Student: What sequences are we starting from?

Tutor: The target is a Roadblock/LAMTOR2 domain-containing protein from unclassified Euryarchaeota, possibly just one domain of it: MDETLHRILNDLVAMPPVEGAMVLTSRGRILAACIPGGTDAKSLARECREVLDAGTETLAPDGSDLVRVDLRGTGGSTVVLRAGKDAILAVMTSTRTPESLSLELSRAAEAVRRAVR

The starting binder is an antibody Fv: VH: QVQLVQSGAEVKETGESLNISCKVSGNSLTNYAISWVRQMPGNGLEWMGRIYLEDSHTNYRPSFQGHVTISADKSTSTAYLQWRSLKASDTAMYYCAREDPIKFVEVAYHSTFAIWGQGTMVTVSS VL: EIVMTQSPLTLPVTPGAPASISCRSSQSLLINDGNNLLDWYLQKPGQSPQLLIYLASNRYSGVPDRFSGSGSGTDFTLKISRVEAEDVGVYYCMQGWKRFDFGQGTRLEIK

Computed backbone of the complex, before any changes:
Amino acid sequence: MDETLHRILNDLVAMPPVEGAMVLTSRGRILAACIPGGTDAKSLARECREVLDAGTETLAPDGSDLVRVDLRGTGGSTVVLRAGKDAILAVMTSTRTPESLSLELSRAAEAVRRAVR
Amino acid sequence: QVQLVQSGAEVKETGESLNISCKVSGNSLTNYAISWVRQMPGNGLEWMGRIYLEDSHTNYRPSFQGHVTISADKSTSTAYLQWRSLKASDTAMYYCAREDPIKFVEVAYHSTFAIWGQGTMVTVSS
Amino acid sequence: EIVMTQSPLTLPVTPGAPASISCRSSQSLLINDGNNLLDWYLQKPGQSPQLLIYLASNRYSGVPDRFSGSGSGTDFTLKISRVEAEDVGVYYCMQGWKRFDFGQGTRLEIK
């Protein structure tokens, strides 16, 4: 399982705009990480879970689930995706997310869902 | 105890196809990847791509994408590097190497090339 | 793709003298667990490459303790405290952060 998750993250970080990635449990515990030094991984993980939870309450009432949140800053972006009910995929990028990267992110989230289940 | 044994040297002409092999012998975990590394005459090492024997998942250096095919036969623990149409610039030594993951903390891995094949020299004449 | 730059490209050394080889990467190889994803290999004449140092500073099994690695981020060094005749060959650094890229190699020679 850990090797499978790291393979998924390694494939993501090999793509040019991707600077880091991590897989979390639904509660925000880090399962796997490929992120740069100097990043407070535990704080980032907690914030990613909190953003998804808040967005779920706000943007998808009445039985709809929030699938993805894009956080765009002046220094880059973070994309947070649900990977089934048990996992979260967080991906840091240097620029906005192009459409071709969005497809790869969705495929990676599905792969994480199958690996964690 | 793990060994990577490569197929023998090849002398070919431009435009011919070629398939060279790397067989894993000894105690092998099928979730390890086999990488191919090129060394052109008088030059350094260049990673070409890799394949995971368990499920044939592949990754290529972009400059090699579409120019070679990396494949595997899980039942024989063999990885392959294939050209449909050789060029003179494909003249090189080709190594296979096994990625061995090293786990240092619960959530971190590092892959390194601790085990290498003996190399396959490929010579392509114009 | 991370550009890996070694210096010097050729290193003539008197037997028994120390040697030092530099490797610089175009991006930081430091990950958040404190490890640097940088390995060193030696290719002796006529042989396949062999692993010397992994994660910047760890000697692989069977590698003599006269070999040591250091550095962090983008600057790394391989040192040989006392060069022996068997150390002749080409030394490569390799980054393991975004797949793999090798440096150009440093050819160590006995003068």
């Amino acid at each position: 399982m850990d090797e499978t998750l790291h393979r998924i993250l390694n494939d993501l970080v090999a793509m040019p705009p991707v600077e880091g990635a991590m897989v979390l449990t639904s509660r925000g515990r880090i399962l796997a990480a490929c992120i740069p030094g100097g990043t407070d991984a535990k704080s980032l993980a907690r914030e990613c879970r909190e953003v998804l939870d808040a967005g779920t309450e706000t943007l998808a009432p009445d039985g709809s689930d929030l699938v993805r949140v894009d956080l765009r800053g002046t220094g880059g972006s973070t994309v947070v995706l649900r990977a089934g009910k048990d996992a979260i995929l967080a991906v840091m990028t240097s620029t906005r997310t192009p459409e071709s990267l969005s497809l790869e992110l969705s495929r990676a989230a599905e792969a994480v869902r199958r690996a964690v289940r | 105890q793990v060994q990577l044994v490569q197929s023998g040297a090849e002398v070919k002409e431009t435009g011919e196809s070629l398939n060279i092999s790397c067989k894993v012998s000894g105690n092998s975990l099928t979730n390890y990847a086999i990488s191919w590394v090129r060394q052109m005459p008088g030059n350094g090492l260049e990673w070409m791509g890799r394949i995971y024997l368990e499920d044939s998942h592949t990754n290529y250096r972009p400059s090699f994408q579409g120019h070679v095919t990396i494949s595997a036969d899980k039942s024989t623990s063999t990885a392959y590097l294939q050209w449909r149409s050789l060029k003179a610039s494909d003249t090189a030594m080709y190594y296979c190497a096994r990625e061995d993951p090293i786990k240092f903390v619960e959530v971190a891995y590092h892959s390194t090339f601790a085990i290498w094949g003996q190399g396959t020299m490929v010579t392509v004449s114009s | 793709e991370i550009v890996m730059t070694q210096s010097p490209l050729t290193l003539p050394v008197t037997p028994g003298a120390p040697a030092s080889i530099s490797c610089r990467s175009s991006q930081s190889l430091l990950i958040n667990d404190g490890n640097n994803l940088l390995d060193w290999y030696l290719q002796k004449p006529g042989q396949s490459p062999q692993l010397l140092i992994y994660l910047a500073s760890n000697r692989y099994s069977g590698v003599p303790d006269r070999f040591s690695g250091s550095g962090s981020g983008t600057d790394f060094t391989l040192k040989i405290s006392r060069v022996e005749a068997e150390d002749v060959g080409v030394y490569y650094c390799m980054q393991g952060w975004k797949r793999f890229d090798f440096g150009q190699g440093t050819r160590l020679e006995i003068k």

Binder residues carry H: for the heavy chain or L: for the light, and target residues have no prefix. Numbering runs sequentially along each chain. All structures and binding effects here are model predictions, not experimental findings.

Student: Where does the antibody sit?

Tutor: CDR-H2 meets a helical face bearing R7, N10 and D11. CDR-H3 lies against D2, E3, H6 and the stretch from I30 to A32. CDR-L3 reaches the region around A14 and C34, while CDR-L1 follows the loop from I35 to G37.

Student: What does H:Y52T + H:H57M + L:R99N do? H:Y52 and H:H57 rest against R7, and H:H57 hydrogen-bonds to D11. L:R99 forms a salt bridge with D11 and leans on A14.

Tutor: It ranks far lower than the start, and no reliable binding pose emerges. Disturbing several partners of R7 and D11 at once may be too much, but no single mutation can be blamed.

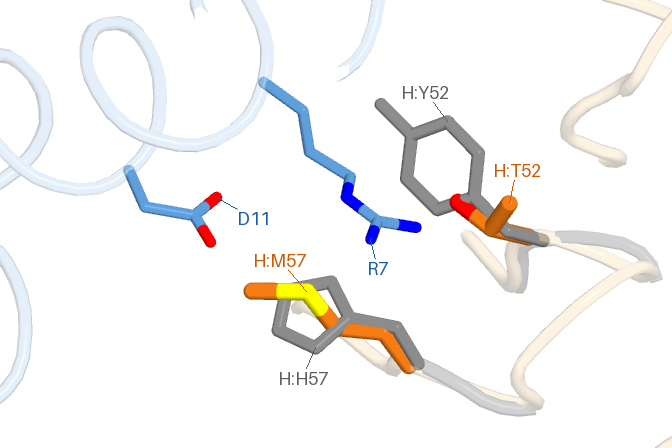
H:H57M and H:Y52T near R7 and D11, overlaid on the earlier pose, with old side chains gray, new ones orange and target residues blue. These views use one predicted model apiece and draw its polar contacts as dashes; the text follows the consensus of the predictions, so the two can differ.

Student: And H:N31H + H:D55Y? H:N31, in CDR-H1, grazes E3, and H:D55 pairs with R7.

Tutor: Predicted binding is much worse, and the placement is uncertain. Tyrosine may be too bulky beside R7, though the histidine could also contribute.

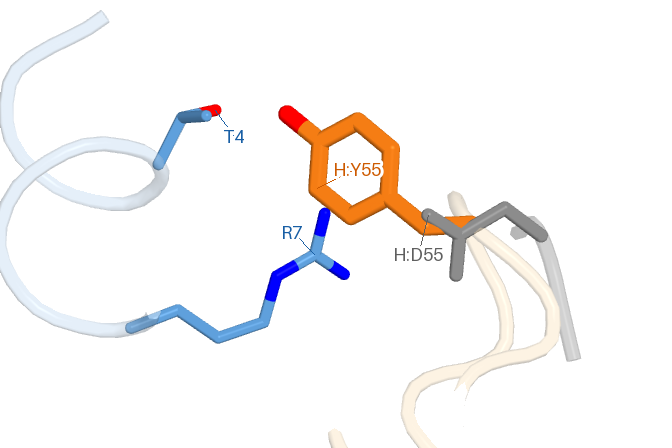
H:D55Y near T4 and R7, overlaid on the earlier pose.

Student: How about H:N31W + H:H57K, replacing that faint E3 contact and the histidine between R7 and D11?

Tutor: The modelled interaction gets weaker. The tryptophan finds no lasting partner. The lysine pairs with D11 but puts positive charge beside R7, which may offset the gain. H:V107 also loses I30 and L31.

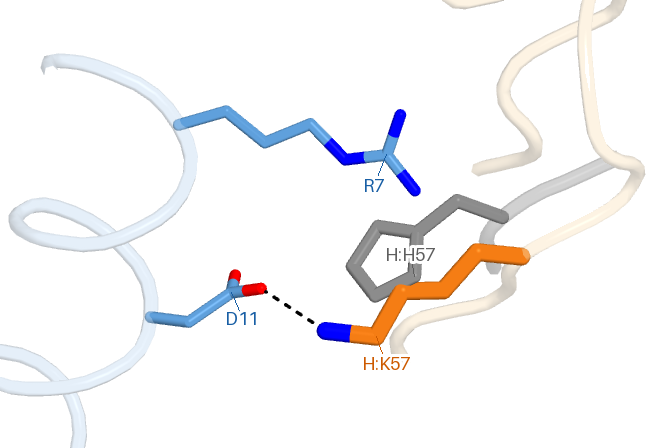
H:H57K with R7 and D11.

Student: What about H:A108G + H:S111W + L:D33A? None of these CDR-H3 and CDR-L1 residues holds a steady target contact.

Tutor: This mutant ranks higher and becomes the running best. H:W111 hydrogen-bonds to E3 and lies against H6 and N10. H:G108 brushes H6 and A33, and L:A33 brushes G37. L:N32 gains hydrogen bonds to the backbone of A33 and I35, although some CDR-L1 packing is lost. The large indole plausibly covers surface that serine cannot reach, but credit belongs to the set.

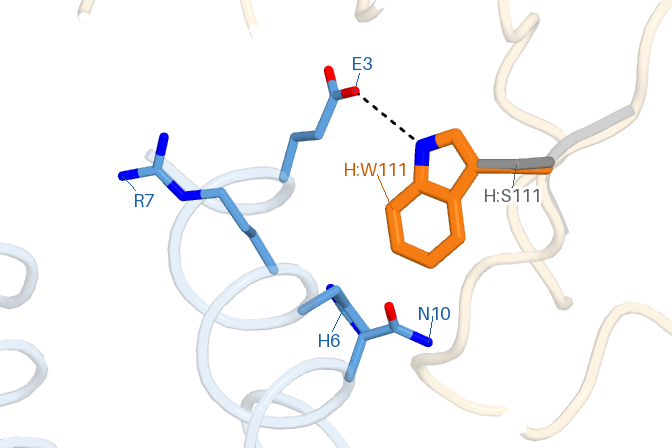
H:S111W with E3, H6, R7 and N10.

Student: On that background, L:W97 sits against V13, C34 and I35. What happens with L:W97R?

Tutor: It is predicted to boost binding, so we carry it forward. The arginine hydrogen-bonds to the backbone of E19. Nearby, L:K98 gains a bond to the M15 backbone, L:I31 settles against C34, and L:L30 regains packing on G37. A long, flexible donor seems to suit this exposed backbone better than a broad ring.

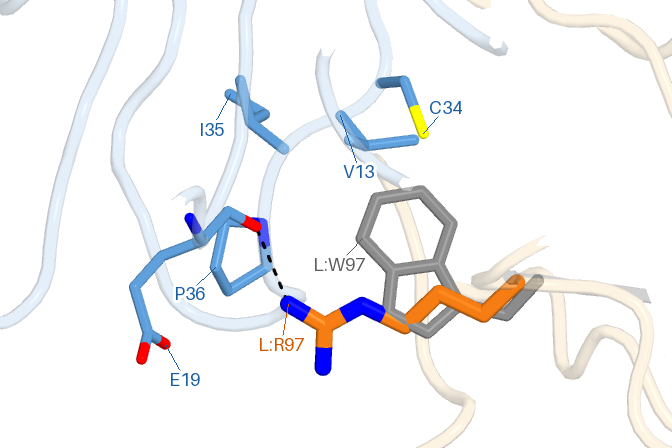
L:W97R with V13, E19, C34, I35 and P36.

Student: Take H:D55T + L:L30M + L:R99I. H:D55 and L:R99 form salt bridges to R7 and D11, and L:L30 holds G37 through packing and a backbone hydrogen bond.

Tutor: The combination is predicted to be harmless, with no clear gain, so the running best stays. Both salt bridges go, but L:I99 still covers A14 and L:M30 keeps the G37 contacts. H:R50 and H:Y52 pick up D11, perhaps compensating, although H:R50 also comes near the like-charged R7.

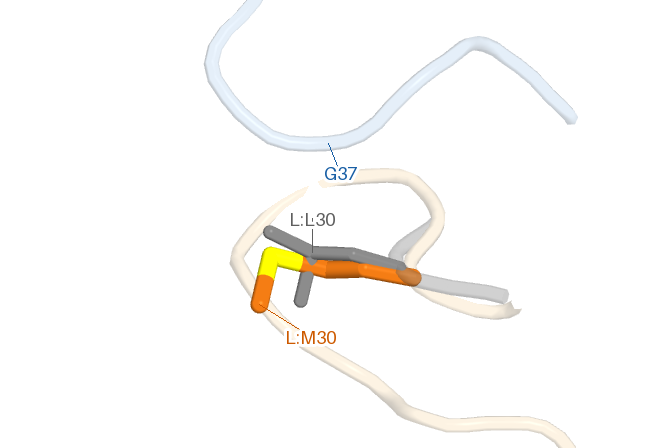
L:L30M with G37.

Student: What of H:Y109K + L:K98M? H:Y109 lies against E3 and H6. L:K98 hydrogen-bonds to the backbone of V13, M15 and V18, and rests on V13 and A14.

Tutor: That ranks far lower, with no dependable pose. Methionine lacks the amine that binds those backbone carbonyls, a possible cause that this pair alone cannot establish.

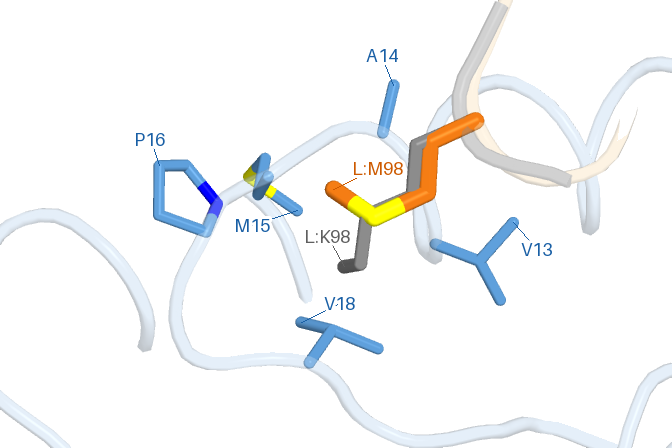
L:K98M near V13, A14, M15, P16 and V18, overlaid on the earlier pose.

Student: H:R50M + H:Y109A + L:K98N changes the same positions, plus the arginine hydrogen-bonded to N10. How does it fare?

Tutor: It is predicted to diminish binding sharply, and the pose is unresolved. Asparagine can donate hydrogen bonds but is neutral and probably too short to replace lysine. Trimming H:Y109 and removing the N10 partner may add to the cost.

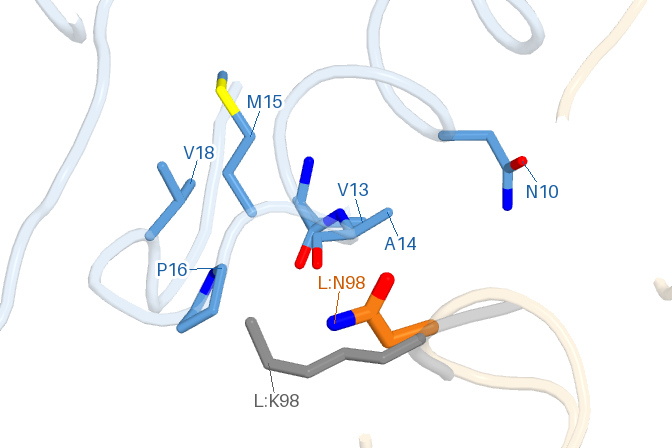
L:K98N near N10, V13, A14, M15, P16 and V18, overlaid on the earlier pose.

Student: H:H110 has no steady contact with the target. What does H:H110R do?

Tutor: It is predicted to be harmful. The arginine pairs with E3, and H:R50 and L:R99 gain polar contacts. However, H:K103 loses its salt bridge to D2, and H:V107 comes off I30 and L31. The new pairing may pull CDR-H3 away from more useful contacts.

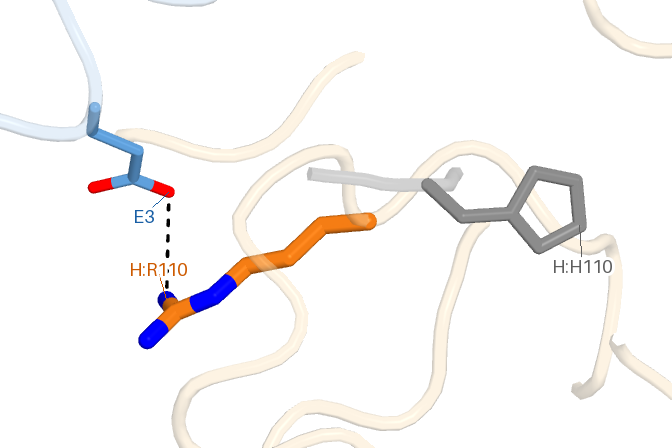
H:H110R with E3, the old binder overlaid on the new pose.

Student: And H:N31Y + H:N59K + L:L30F? H:N31 skims E3 and R7, H:N59 hydrogen-bonds to D11, and L:L30 holds G37.

Tutor: The modelled interaction gets much weaker. The aromatic replacements keep roughly the old contacts, but H:K59 only presses against D11. H:R50 trades N10 for D11, and H:D55 loses R7. Disruption of this polar network is a plausible explanation.

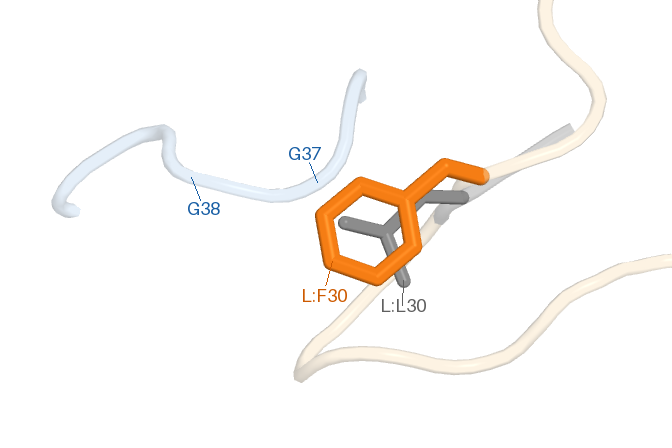
L:L30F with G37 and G38.

Student: What about H:H57Y + H:V107W + L:K98M? Besides the R7 and D11 partner and the backbone-binding lysine, this replaces a valine nestled against I30, L31 and A32, whose backbone bonds to H6 and A33.

Tutor: It ranks far lower and has no trustworthy pose. Tryptophan may overfill the valine's space, but either other mutation could be responsible.

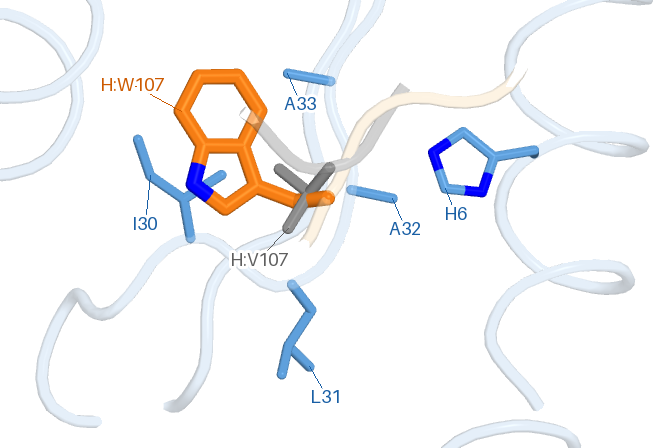
H:V107W with H6, I30, L31, A32 and A33.

Student: Consider H:Y52W + H:Y109N + L:I31L. The old residues lie against R7, against E3 and H6, and against C34 and I35, respectively.

Tutor: This mutant is predicted to bind worse. H:W52 still covers R7, but H:N109 keeps only H6, and L:L31 merely skims I35 to G37. Losing E3 with nothing in return may matter.

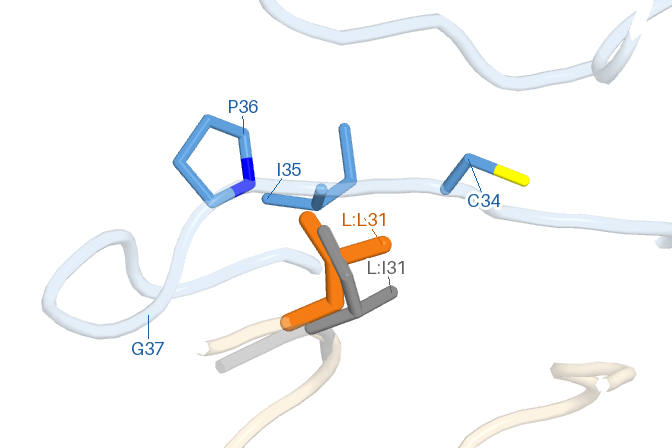
L:I31L with C34, I35, P36 and G37.

Student: What about H:Y109K + L:I31V, at that same tyrosine on E3 and H6 and isoleucine on C34 and I35?

Tutor: Predicted binding is better, making this the running best. H:K109 forms salt bridges with D2 and E3 while still lying against H6. L:V31 touches the target only lightly, L:N32 regains packing on I35, and H:V107 loses its bond to H6. Lysine plausibly suits the acidic end of the helix, though the valine's share is unknown. This also points toward L:K98M as the trouble in the earlier H:Y109K pair.

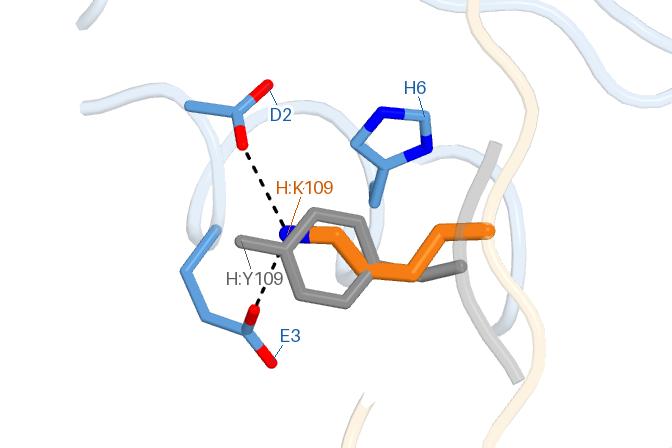
H:Y109K with D2, E3 and H6.

Student: From there, how does L:V31I + L:R99P do? The valine grazes C34 to G37, and the arginine contacts D11 and A14.

Tutor: It ranks far lower, without a credible pose. Isoleucine served at L:31 before, so proline is the likelier cause. Since L:R99I was tolerated in combination, distortion of CDR-L3 fits better than simple loss of charge.

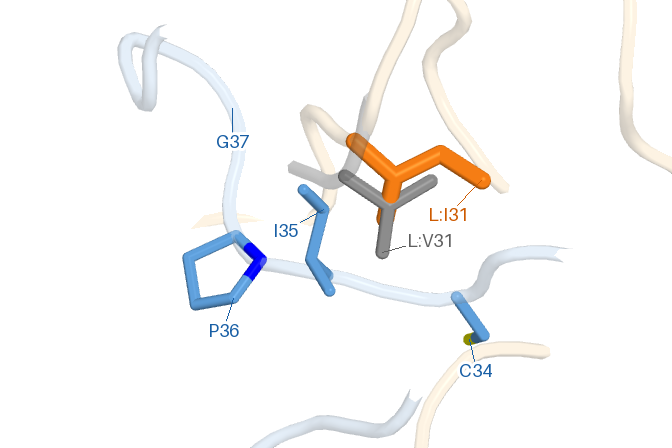
L:V31I with C34, I35, P36 and G37.

Student: And H:H57Y + H:G108A + L:R99P? The histidine and arginine both bind D11, and the glycine brushes H6 and A33.

Tutor: The set is predicted to be very harmful, leaving the pose uncertain. Proline is again suspect, though the other mutations cannot be cleared.

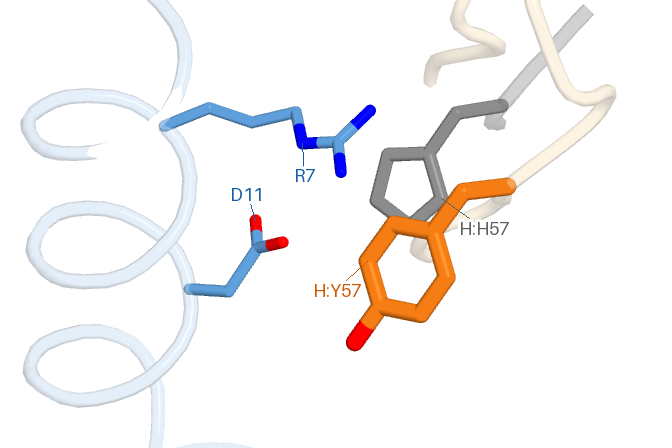
H:H57Y with R7 and D11.

Student: Which design comes out on top?

Tutor: The one carrying H:A108G + H:Y109K + H:S111W + L:I31V + L:D33A + L:W97R. It ranks far higher than the start, with a confidently predicted interface: VH: QVQLVQSGAEVKETGESLNISCKVSGNSLTNYAISWVRQMPGNGLEWMGRIYLEDSHTNYRPSFQGHVTISADKSTSTAYLQWRSLKASDTAMYYCAREDPIKFVEVGKHWTFAIWGQGTMVTVSS VL: EIVMTQSPLTLPVTPGAPASISCRSSQSLLVNAGNNLLDWYLQKPGQSPQLLIYLASNRYSGVPDRFSGSGSGTDFTLKISRVEAEDVGVYYCMQGRKRFDFGQGTRLEIK

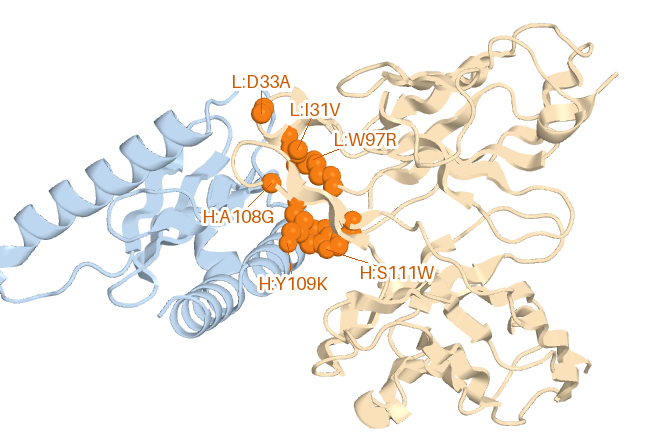
The final complex, with the target pale blue, the binder pale orange and side chains that differ from the start as orange spheres.

Student: So what does this target want from a binder?

Tutor: The predictions favor lysines at H:103 and H:109 facing the acidic end of the helix, a large aromatic at H:111 over H6 and N10, and a compact hydrophobe at H:107 against I30 to A32. Exposed target backbone suits long, positive donors, arginine at L:97 and lysine at L:98, while L:N32 and the L:30 backbone hold the stretch from A33 to G37. Around R7, N10 and D11, they favor keeping H:R50, H:Y52, H:H57 and H:N59, with some freedom at H:55 and L:99.

Judging mostly from combined mutations, they disfavor replacing L:K98, proline at L:99, lysine close to R7, and new salt bridges that cost CDR-H3 its packing.